Researcher: The target is an acylphosphatase from Hexapoda, and the binder is a 73-residue minibinder.

Target sequence: MSAPLRKAATTSKPAASSTIKKVPSRAASSNDSSILKVNFEIRGKVQGVHFRKYTQMKATSLGLRGWCQNTEFNTVIGCMEGPRLKIEQMKQWLRSTGSPKSIISSADFKDTNPEKYTLATGFIIVK

Starting binder: SEELREKEREAEEAREDMEAFMEQQRREQEEAQRNGEGPPPYFIDPNGTMWPSEDYFQYMYEEMLEDIWNGDQ

A model of the two together, with the target as the first chain:
């Protein structure tokens, strides 16, 4: 089992403050800088197929914050927050892919646009 | 030990599925980096710990195996 590496790259190499590359070009002109907060509910064969675990892995890979949870109605609900571009990629994955053994029947999303992040960093599974 | 063999089959399927998932994520990260859109090659967990992507996926896979053994999913 790999332990988390003590790579404190964030403290020694902040990507957003690296003016050498392209700091102003992305922030100045892209809708990607806006934050979306999305509540979702996913229906289908989505319990007992590691769906929450794969959702956690996928959302984390996209840098999204949030949580997901199994419901008593055999669905998975949750909330995710992040840049519009990454949220759109996550929505597509939740609509069409999901965990390997899942079958997605439908996915509902309700978007809001907060001025700043409202969720803690990281994506968690709520039991 | 029919129960044991069933869990061994589930674990092998989970391994194959995880390897496919990791390969797809690797391809997507490489494409995003070529387009200037990708995150750094590390992920941040709920405790704020930074992980190289492959170590994070290995850790999550090991948690998935534990869930299979305990009958959780």
């Amino acid at each position: 089992m790999s332990a988390p590496l003590r790579k404190a790259a964030t403290t020694s190499k902040p990507a957003a403050s690296s003016t050498i590359k392209k700091v102003p070009s992305r922030a100045a002109s892209s809708n990607d800088s806006s934050i979306l907060k999305v509540n979702f509910e996913i229906r289908g064969k989505v319990q007992g197929v590691h769906f929450r675990k794969y959702t956690q892995m996928k959302a984390t890979s996209l840098g999204l914050r949030g949580w997901c949870q199994n419901t008593e109605f055999n669905t998975v609900i949750g909330c995710m927050e992040g840049p519009r571009l990454k949220i759109e990629q996550m929505k597509q994955w939740l609509r069409s892919t999901g965990s390997p053994k899942s079958i997605i029947s439908s996915a509902d999303f309700k978007d809001t646009n907060p001025e700043k992040y409202t969720l803690a960093t990281g994506f968690i599974i709520v039991k | 030990s029919e129960e044991l063999r069933e869990k061994e089959r589930e674990a092998e399927e989970a391994r194959e599925d995880m390897e496919a998932f990791m390969e797809q994520q690797r391809r997507e990260q490489e494409e995003a980096q070529r387009n200037g859109e990708g995150p750094p090659p590390y992920f941040i967990d709920p405790n704020g710990t930074m992980w190289p992507s492959e170590d994070y996926f290995q850790y999550m896979y090991e948690e998935m195996l534990e869930d299979i053994w305990n009958g959780d999913q």

Where do they meet?

Modeller: Mainly along a target helix carrying Lys53, Tyr54, Met57 and Lys58, and at neighbouring His50. Both binder helices lie against it, while their connecting loop reaches target Thr60 and Ser61. All structures and binding outcomes here are computed predictions, not measurements.

Researcher: What do P40L and P52L, in that connecting loop, do?

Modeller: Predicted binding is essentially unchanged. The pose shifts, but neither position contacts the target steadily as proline or leucine. The starting design remains the incumbent, the best so far, on which each mutant is built.

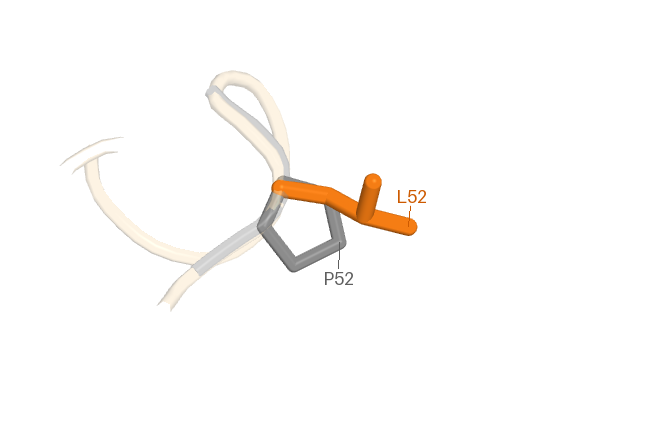
P52L, with the old binder overlaid on the new pose, the old side chain gray and the new orange; target residues, otherwise blue, are too distant to appear. Here and below, any dashes link polar atoms that lie close in one sampled model; a bond that most other predictions lack is treated as absent in the text.

Researcher: And M18L in the first helix, with F43P in the loop?

Modeller: Predicted binding is improved, making this mutant the incumbent. Leu18 keeps the backbone hydrogen bond to target Tyr54 and the packing on Met57, and adds packing on Tyr54. Phe43 rested on target Thr60 and Ser61, whereas Pro43 only grazes Thr60. In the shifted pose, binder Trp51 meets target Ser61, binder Asp67 pairs with target Lys127, and the binder's Asp72 backbone bonds to target Arg52, though binder Pro46 and Tyr56 lose contacts. Either mutation could be responsible.

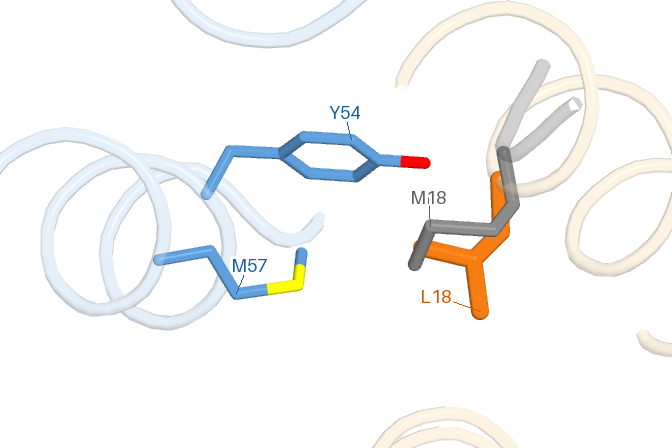
M18L beside target Tyr54 and Met57.

Researcher: Carrying those forward, what about E13H and E63Q, one in each helix?

Modeller: The mutant is about level with the incumbent in silico. His13 loses a marginal contact with target Lys101. Gln63 replaces a salt bridge to target Lys53 with a hydrogen bond and packing, suggesting that a neutral partner suffices.

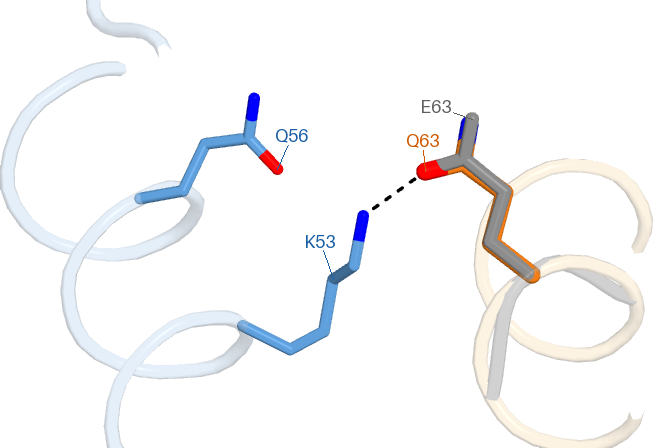
E63Q with target Lys53 and Gln56.

Researcher: How do E13F and L18A fare in the first helix?

Modeller: The modelled interaction gets weaker. Phe13 finds no steady partner, and Ala18 keeps its backbone bond but stops packing on target Tyr54 and Met57. A methyl group is probably too short to cover them.

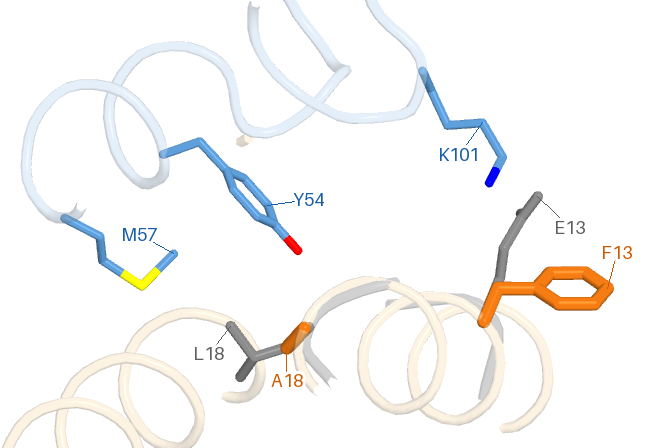
L18A and E13F with target Tyr54, Met57 and Lys101.

Researcher: What about P43H with M64Y, in the second helix?

Modeller: Predicted binding is greatly reduced. His43 packs against target Thr60 and bonds to its backbone, while Tyr64 retains target Lys53 and Tyr54 but loses His50. The pose shifts, and a rigid ring may fit less well than flexible methionine.

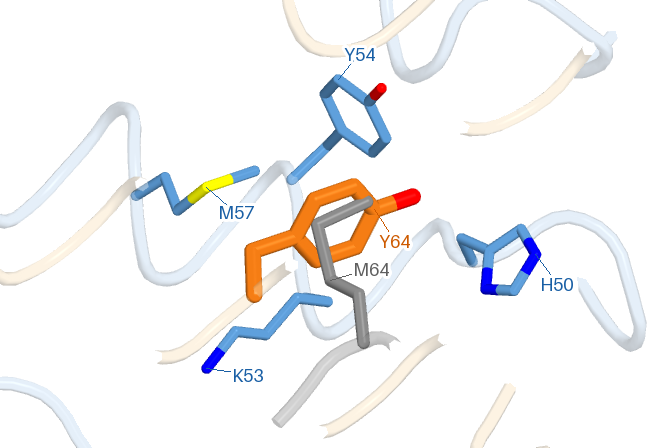
M64Y near target His50, Lys53 and Tyr54, with the old binder overlaid on the new pose.

Researcher: And I44T in the loop, with D72Q in the tail?

Modeller: The prediction hardly moves. Thr44 gives up a faint touch on target Thr60. Gln72 loses the salt bridges to target Arg52 and Lys127 but keeps its backbone bond to Arg52, so the charge looks dispensable.

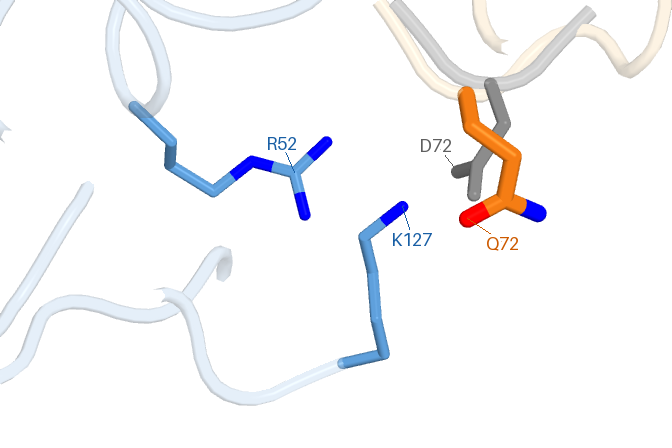
D72Q near target Arg52 and Lys127, with the old binder overlaid on the new pose.

Researcher: What follows from L18E and E63D?

Modeller: By the model, this mutant is much less likely to bind. Asp63 still pairs with target Lys53, but Glu18 loses leucine's packing on target Tyr54 and Met57. A carboxylate probably suits that nonpolar patch poorly.

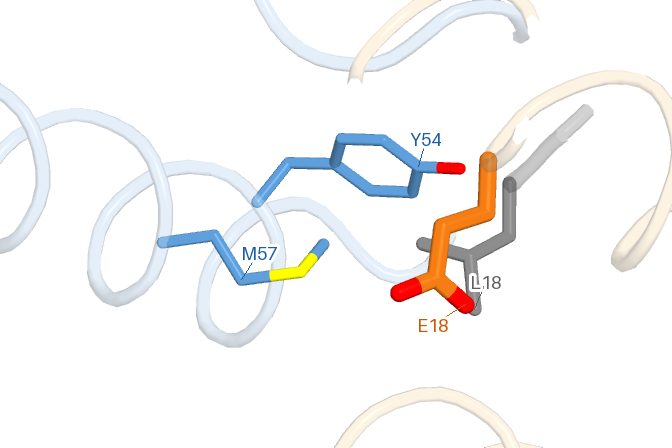
L18E beside target Tyr54 and Met57.

Researcher: How about E13D, with Q73S at the binder's end?

Modeller: Predicted binding stays about the same. Asp13 gains a salt bridge to target Lys101. Ser73 still touches target His50 but loses Gly48 and the backbone bonds to Val49 and His50. These changes may cancel, or each may matter little.

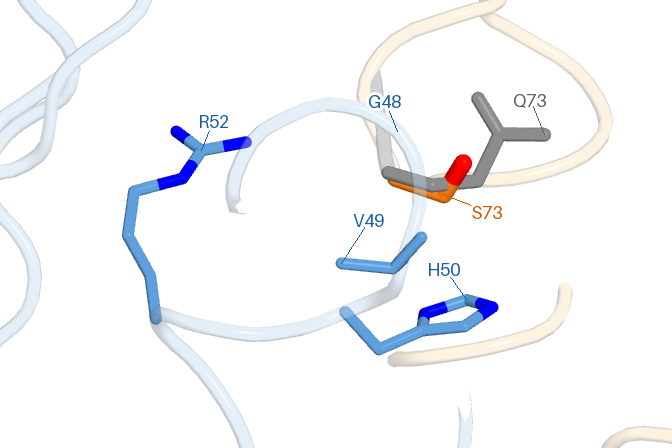
Q73S with target Gly48, Val49, His50 and Arg52.

Researcher: And I44R with D72N?

Modeller: It roughly matches the incumbent in silico. Arg44 has no steady partner. Asn72, like glutamine, sheds the salt bridges while preserving the backbone bond to target Arg52.

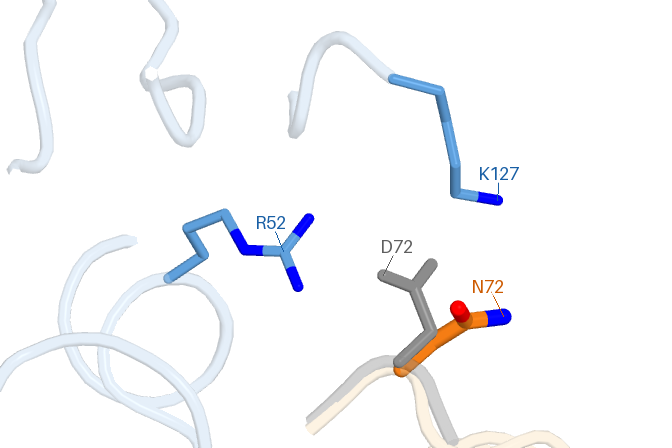
D72N with target Arg52 and Lys127.

Researcher: What do Y56I and D67I do in the second helix?

Modeller: The modelled interaction gets far weaker. Ile56 loses a light touch on target Met57, and Ile67 trades the salt bridge with target Lys127 for packing on His50. Binder Asp72 also releases target Arg52, so binder Asp67 may help position the tail.

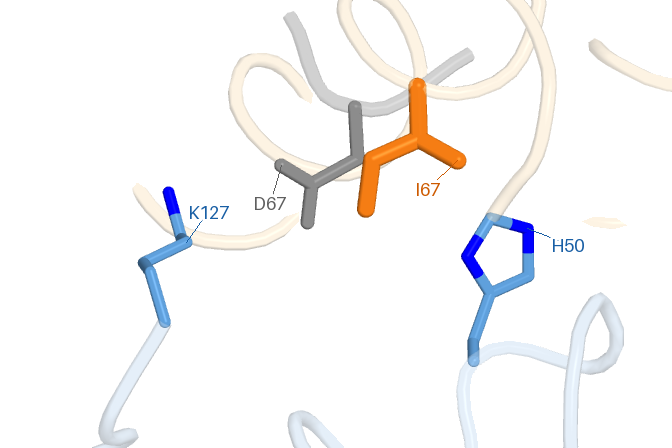
D67I with target His50 and Lys127.

Researcher: What about two serines, L18S and D72S?

Modeller: That mutant underperforms in silico. Small, polar Ser18 keeps its backbone bond but no longer packs on target Tyr54 or Met57. Ser72 loses every steady contact, including the backbone bond that both amides kept. Either loss could matter.

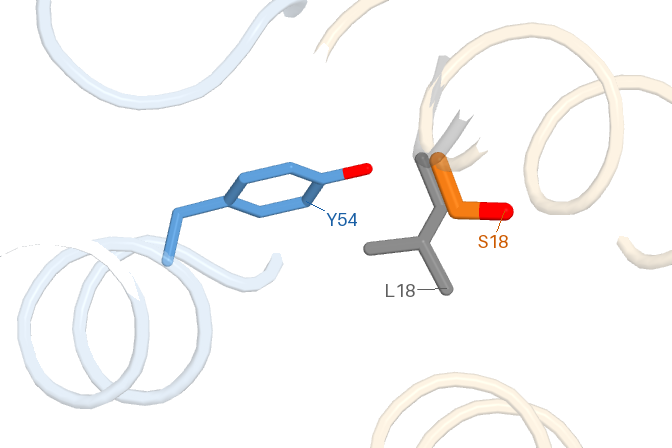
L18S near target Tyr54, with the old binder overlaid on the new pose.

Researcher: And L18M with P43I?

Modeller: Predicted binding is reduced. Met18 keeps leucine's partners, while Ile43 settles against target Thr60 and Ser61, as phenylalanine did. Binder Trp51, Asp67 and Asp72 lose the contacts gained earlier, so bulk at binder position 43 may favor a poorer pose.

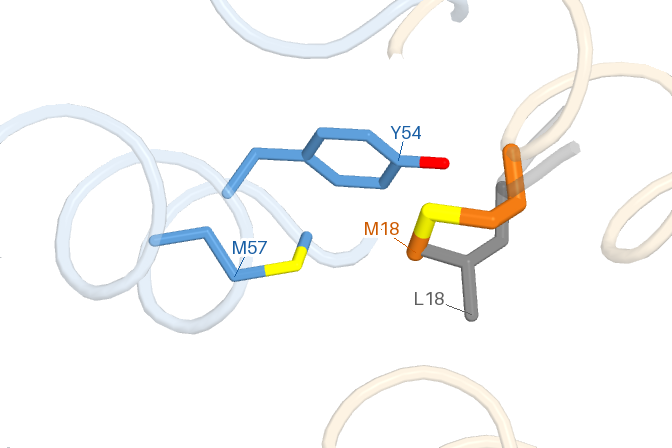
L18M beside target Tyr54 and Met57.

Researcher: How do P43N and I44T fare together?

Modeller: The modelled interaction is about as strong as before. Both positions lose their glancing contact with target Thr60, suggesting that neither that contact nor proline itself is required.

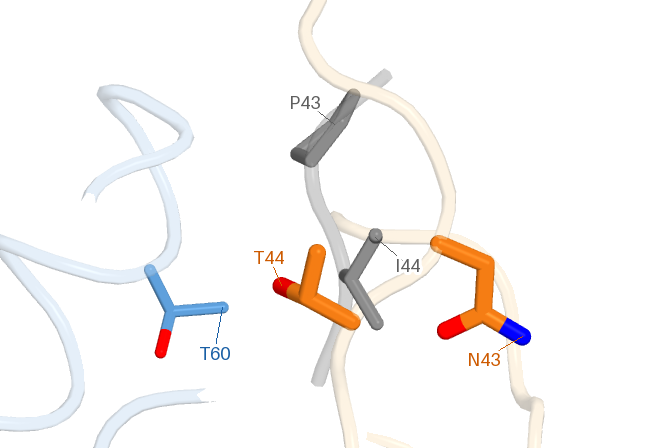
P43N and I44T near target Thr60, with the old binder overlaid on the new pose.

Researcher: What about L18V with I68P, late in the second helix?

Modeller: Predicted binding is sharply reduced, and the binder adopts a different pose. Val18 loses the packing on target Tyr54 and Met57, and Pro68 loses isoleucine's contact with target His50. Valine may lack reach, and proline may distort the helix.

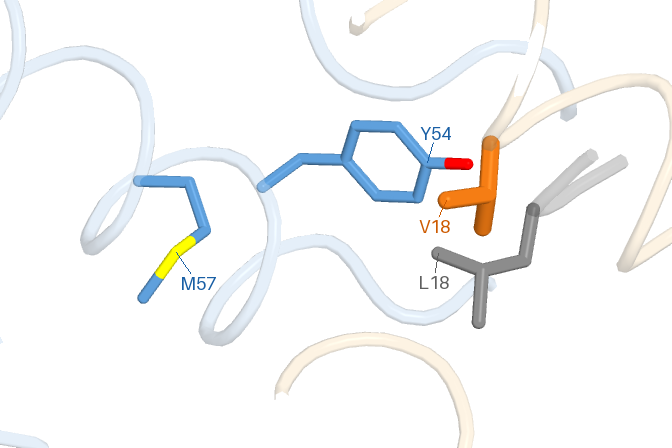
L18V beside target Tyr54 and Met57.

Researcher: And I44Y with D67P?

Modeller: This mutant underperforms badly in silico. Tyr44 finds no lasting contact, Pro67 loses the salt bridge to target Lys127, and binder Asp72 loses its backbone bond to target Arg52. Lost charge and helix strain are both plausible causes.

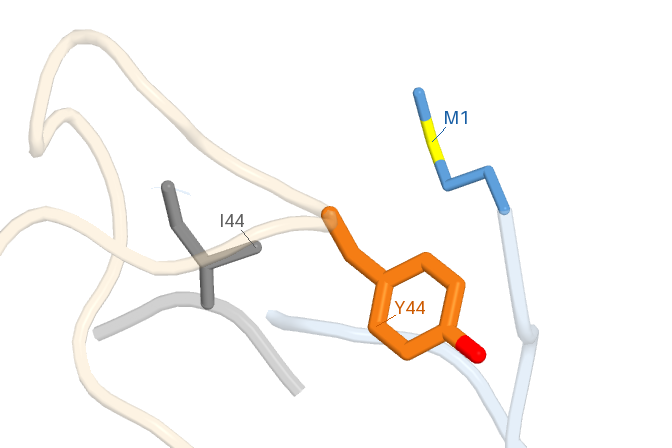
I44Y near target Met1, with the old binder overlaid on the new pose.

Researcher: What happens with P43L and E63D?

Modeller: Binding becomes less likely, by the model. Asp63 preserves the salt bridge to target Lys53. Leu43 lies against target Thr60 and Ser61, and binder Trp51, Asp67 and Asp72 lose contacts as they did with isoleucine, again pointing to bulk in the loop.

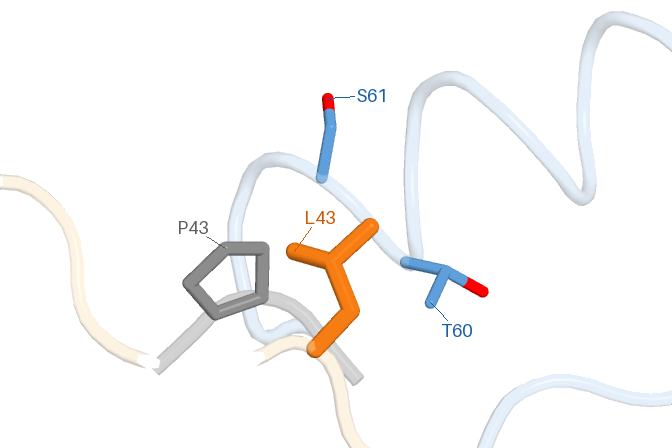
P43L near target Thr60 and Ser61, with the old binder overlaid on the new pose.

Researcher: How about A14Y in the first helix, with M64I?

Modeller: The modelled interaction weakens greatly. Ala14 only skimmed target His50 and Tyr54, whereas Tyr14 packs against His50. Ile64 keeps target His50 but loses Lys53 and Tyr54. Branched isoleucine may lack methionine's reach, or tyrosine may crowd binder Ile68, which loses its contact with target His50.

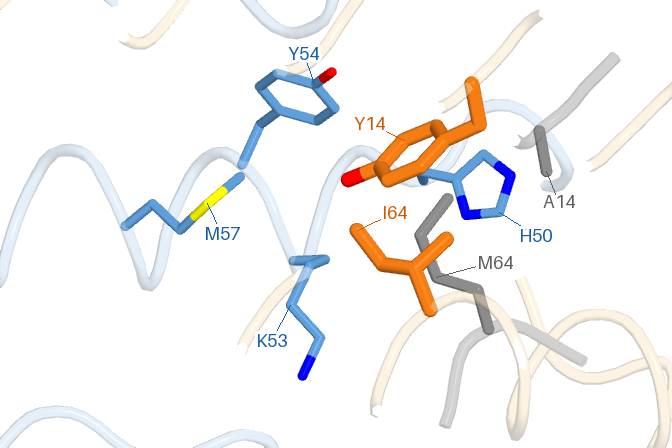
M64I and A14Y with target His50, Lys53, Tyr54 and Met57.

Researcher: And Y42F in the loop, with F57Y in the second helix?

Modeller: This mutant outperforms the incumbent in silico and replaces it. Neither position had a steady contact before, but now Phe42 rests on target Thr60 and Tyr57 on target Met57. The pose shifts, and binder Arg15, Leu18 and Glu19 engage target Leu5, while binder Trp51 leaves target Ser61. Losing a hydroxyl may help Phe42 pack, but the contacts don't explain why adding one would help Tyr57, and neither mutation is tested alone.

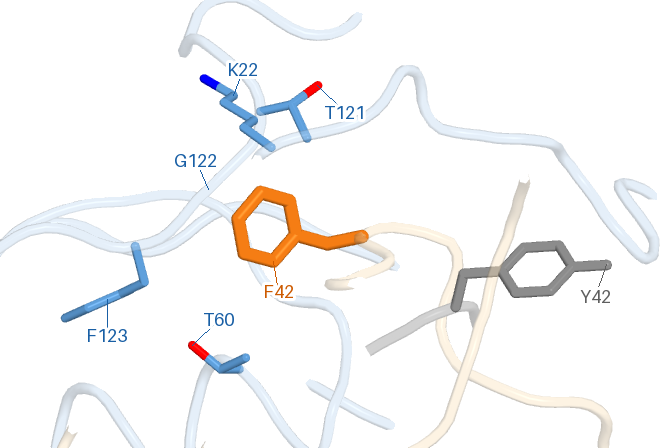
Y42F near target Lys22, Thr60 and Phe123, with the old binder overlaid on the new pose.

Researcher: Which design is best overall?

Modeller: That one, carrying M18L, Y42F, F43P and F57Y. Its predicted binding is greatly improved over the start, and its interface is modelled with confidence.

Final binder: SEELREKEREAEEAREDLEAFMEQQRREQEEAQRNGEGPPPFPIDPNGTMWPSEDYYQYMYEEMLEDIWNGDQ

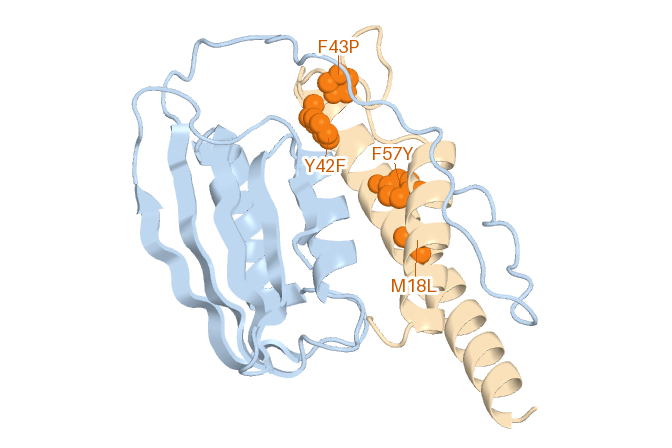
The final complex, with the target pale blue, the binder pale orange and side chains that differ from the start as orange spheres.

Researcher: So what does this target want from a binder?

Modeller: The predictions favor nonpolar cover over target His50, Tyr54 and Met57. In the binder, that means leucine at 18, flexible methionine at 64 and isoleucine at 68, supported by Phe21, Tyr57 and Met60, with Phe42 on target Thr60. Around this, binder acids meet target lysines: Asp67 with Lys127, Glu63 with Lys53, and the untested Asp17 and Glu28 with Lys101 and Lys58. Binder position 63 tolerates glutamine, and 72 tolerates amides that preserve its backbone bond to target Arg52. Binder position 43 does best with compact proline or asparagine.

The predictions disfavor short or charged side chains at binder position 18, bulk at 43, tyrosine or isoleucine at 64, losing the acid at 67, and proline late in the second helix. Since the mutations come in pairs, each of these preferences is an inference.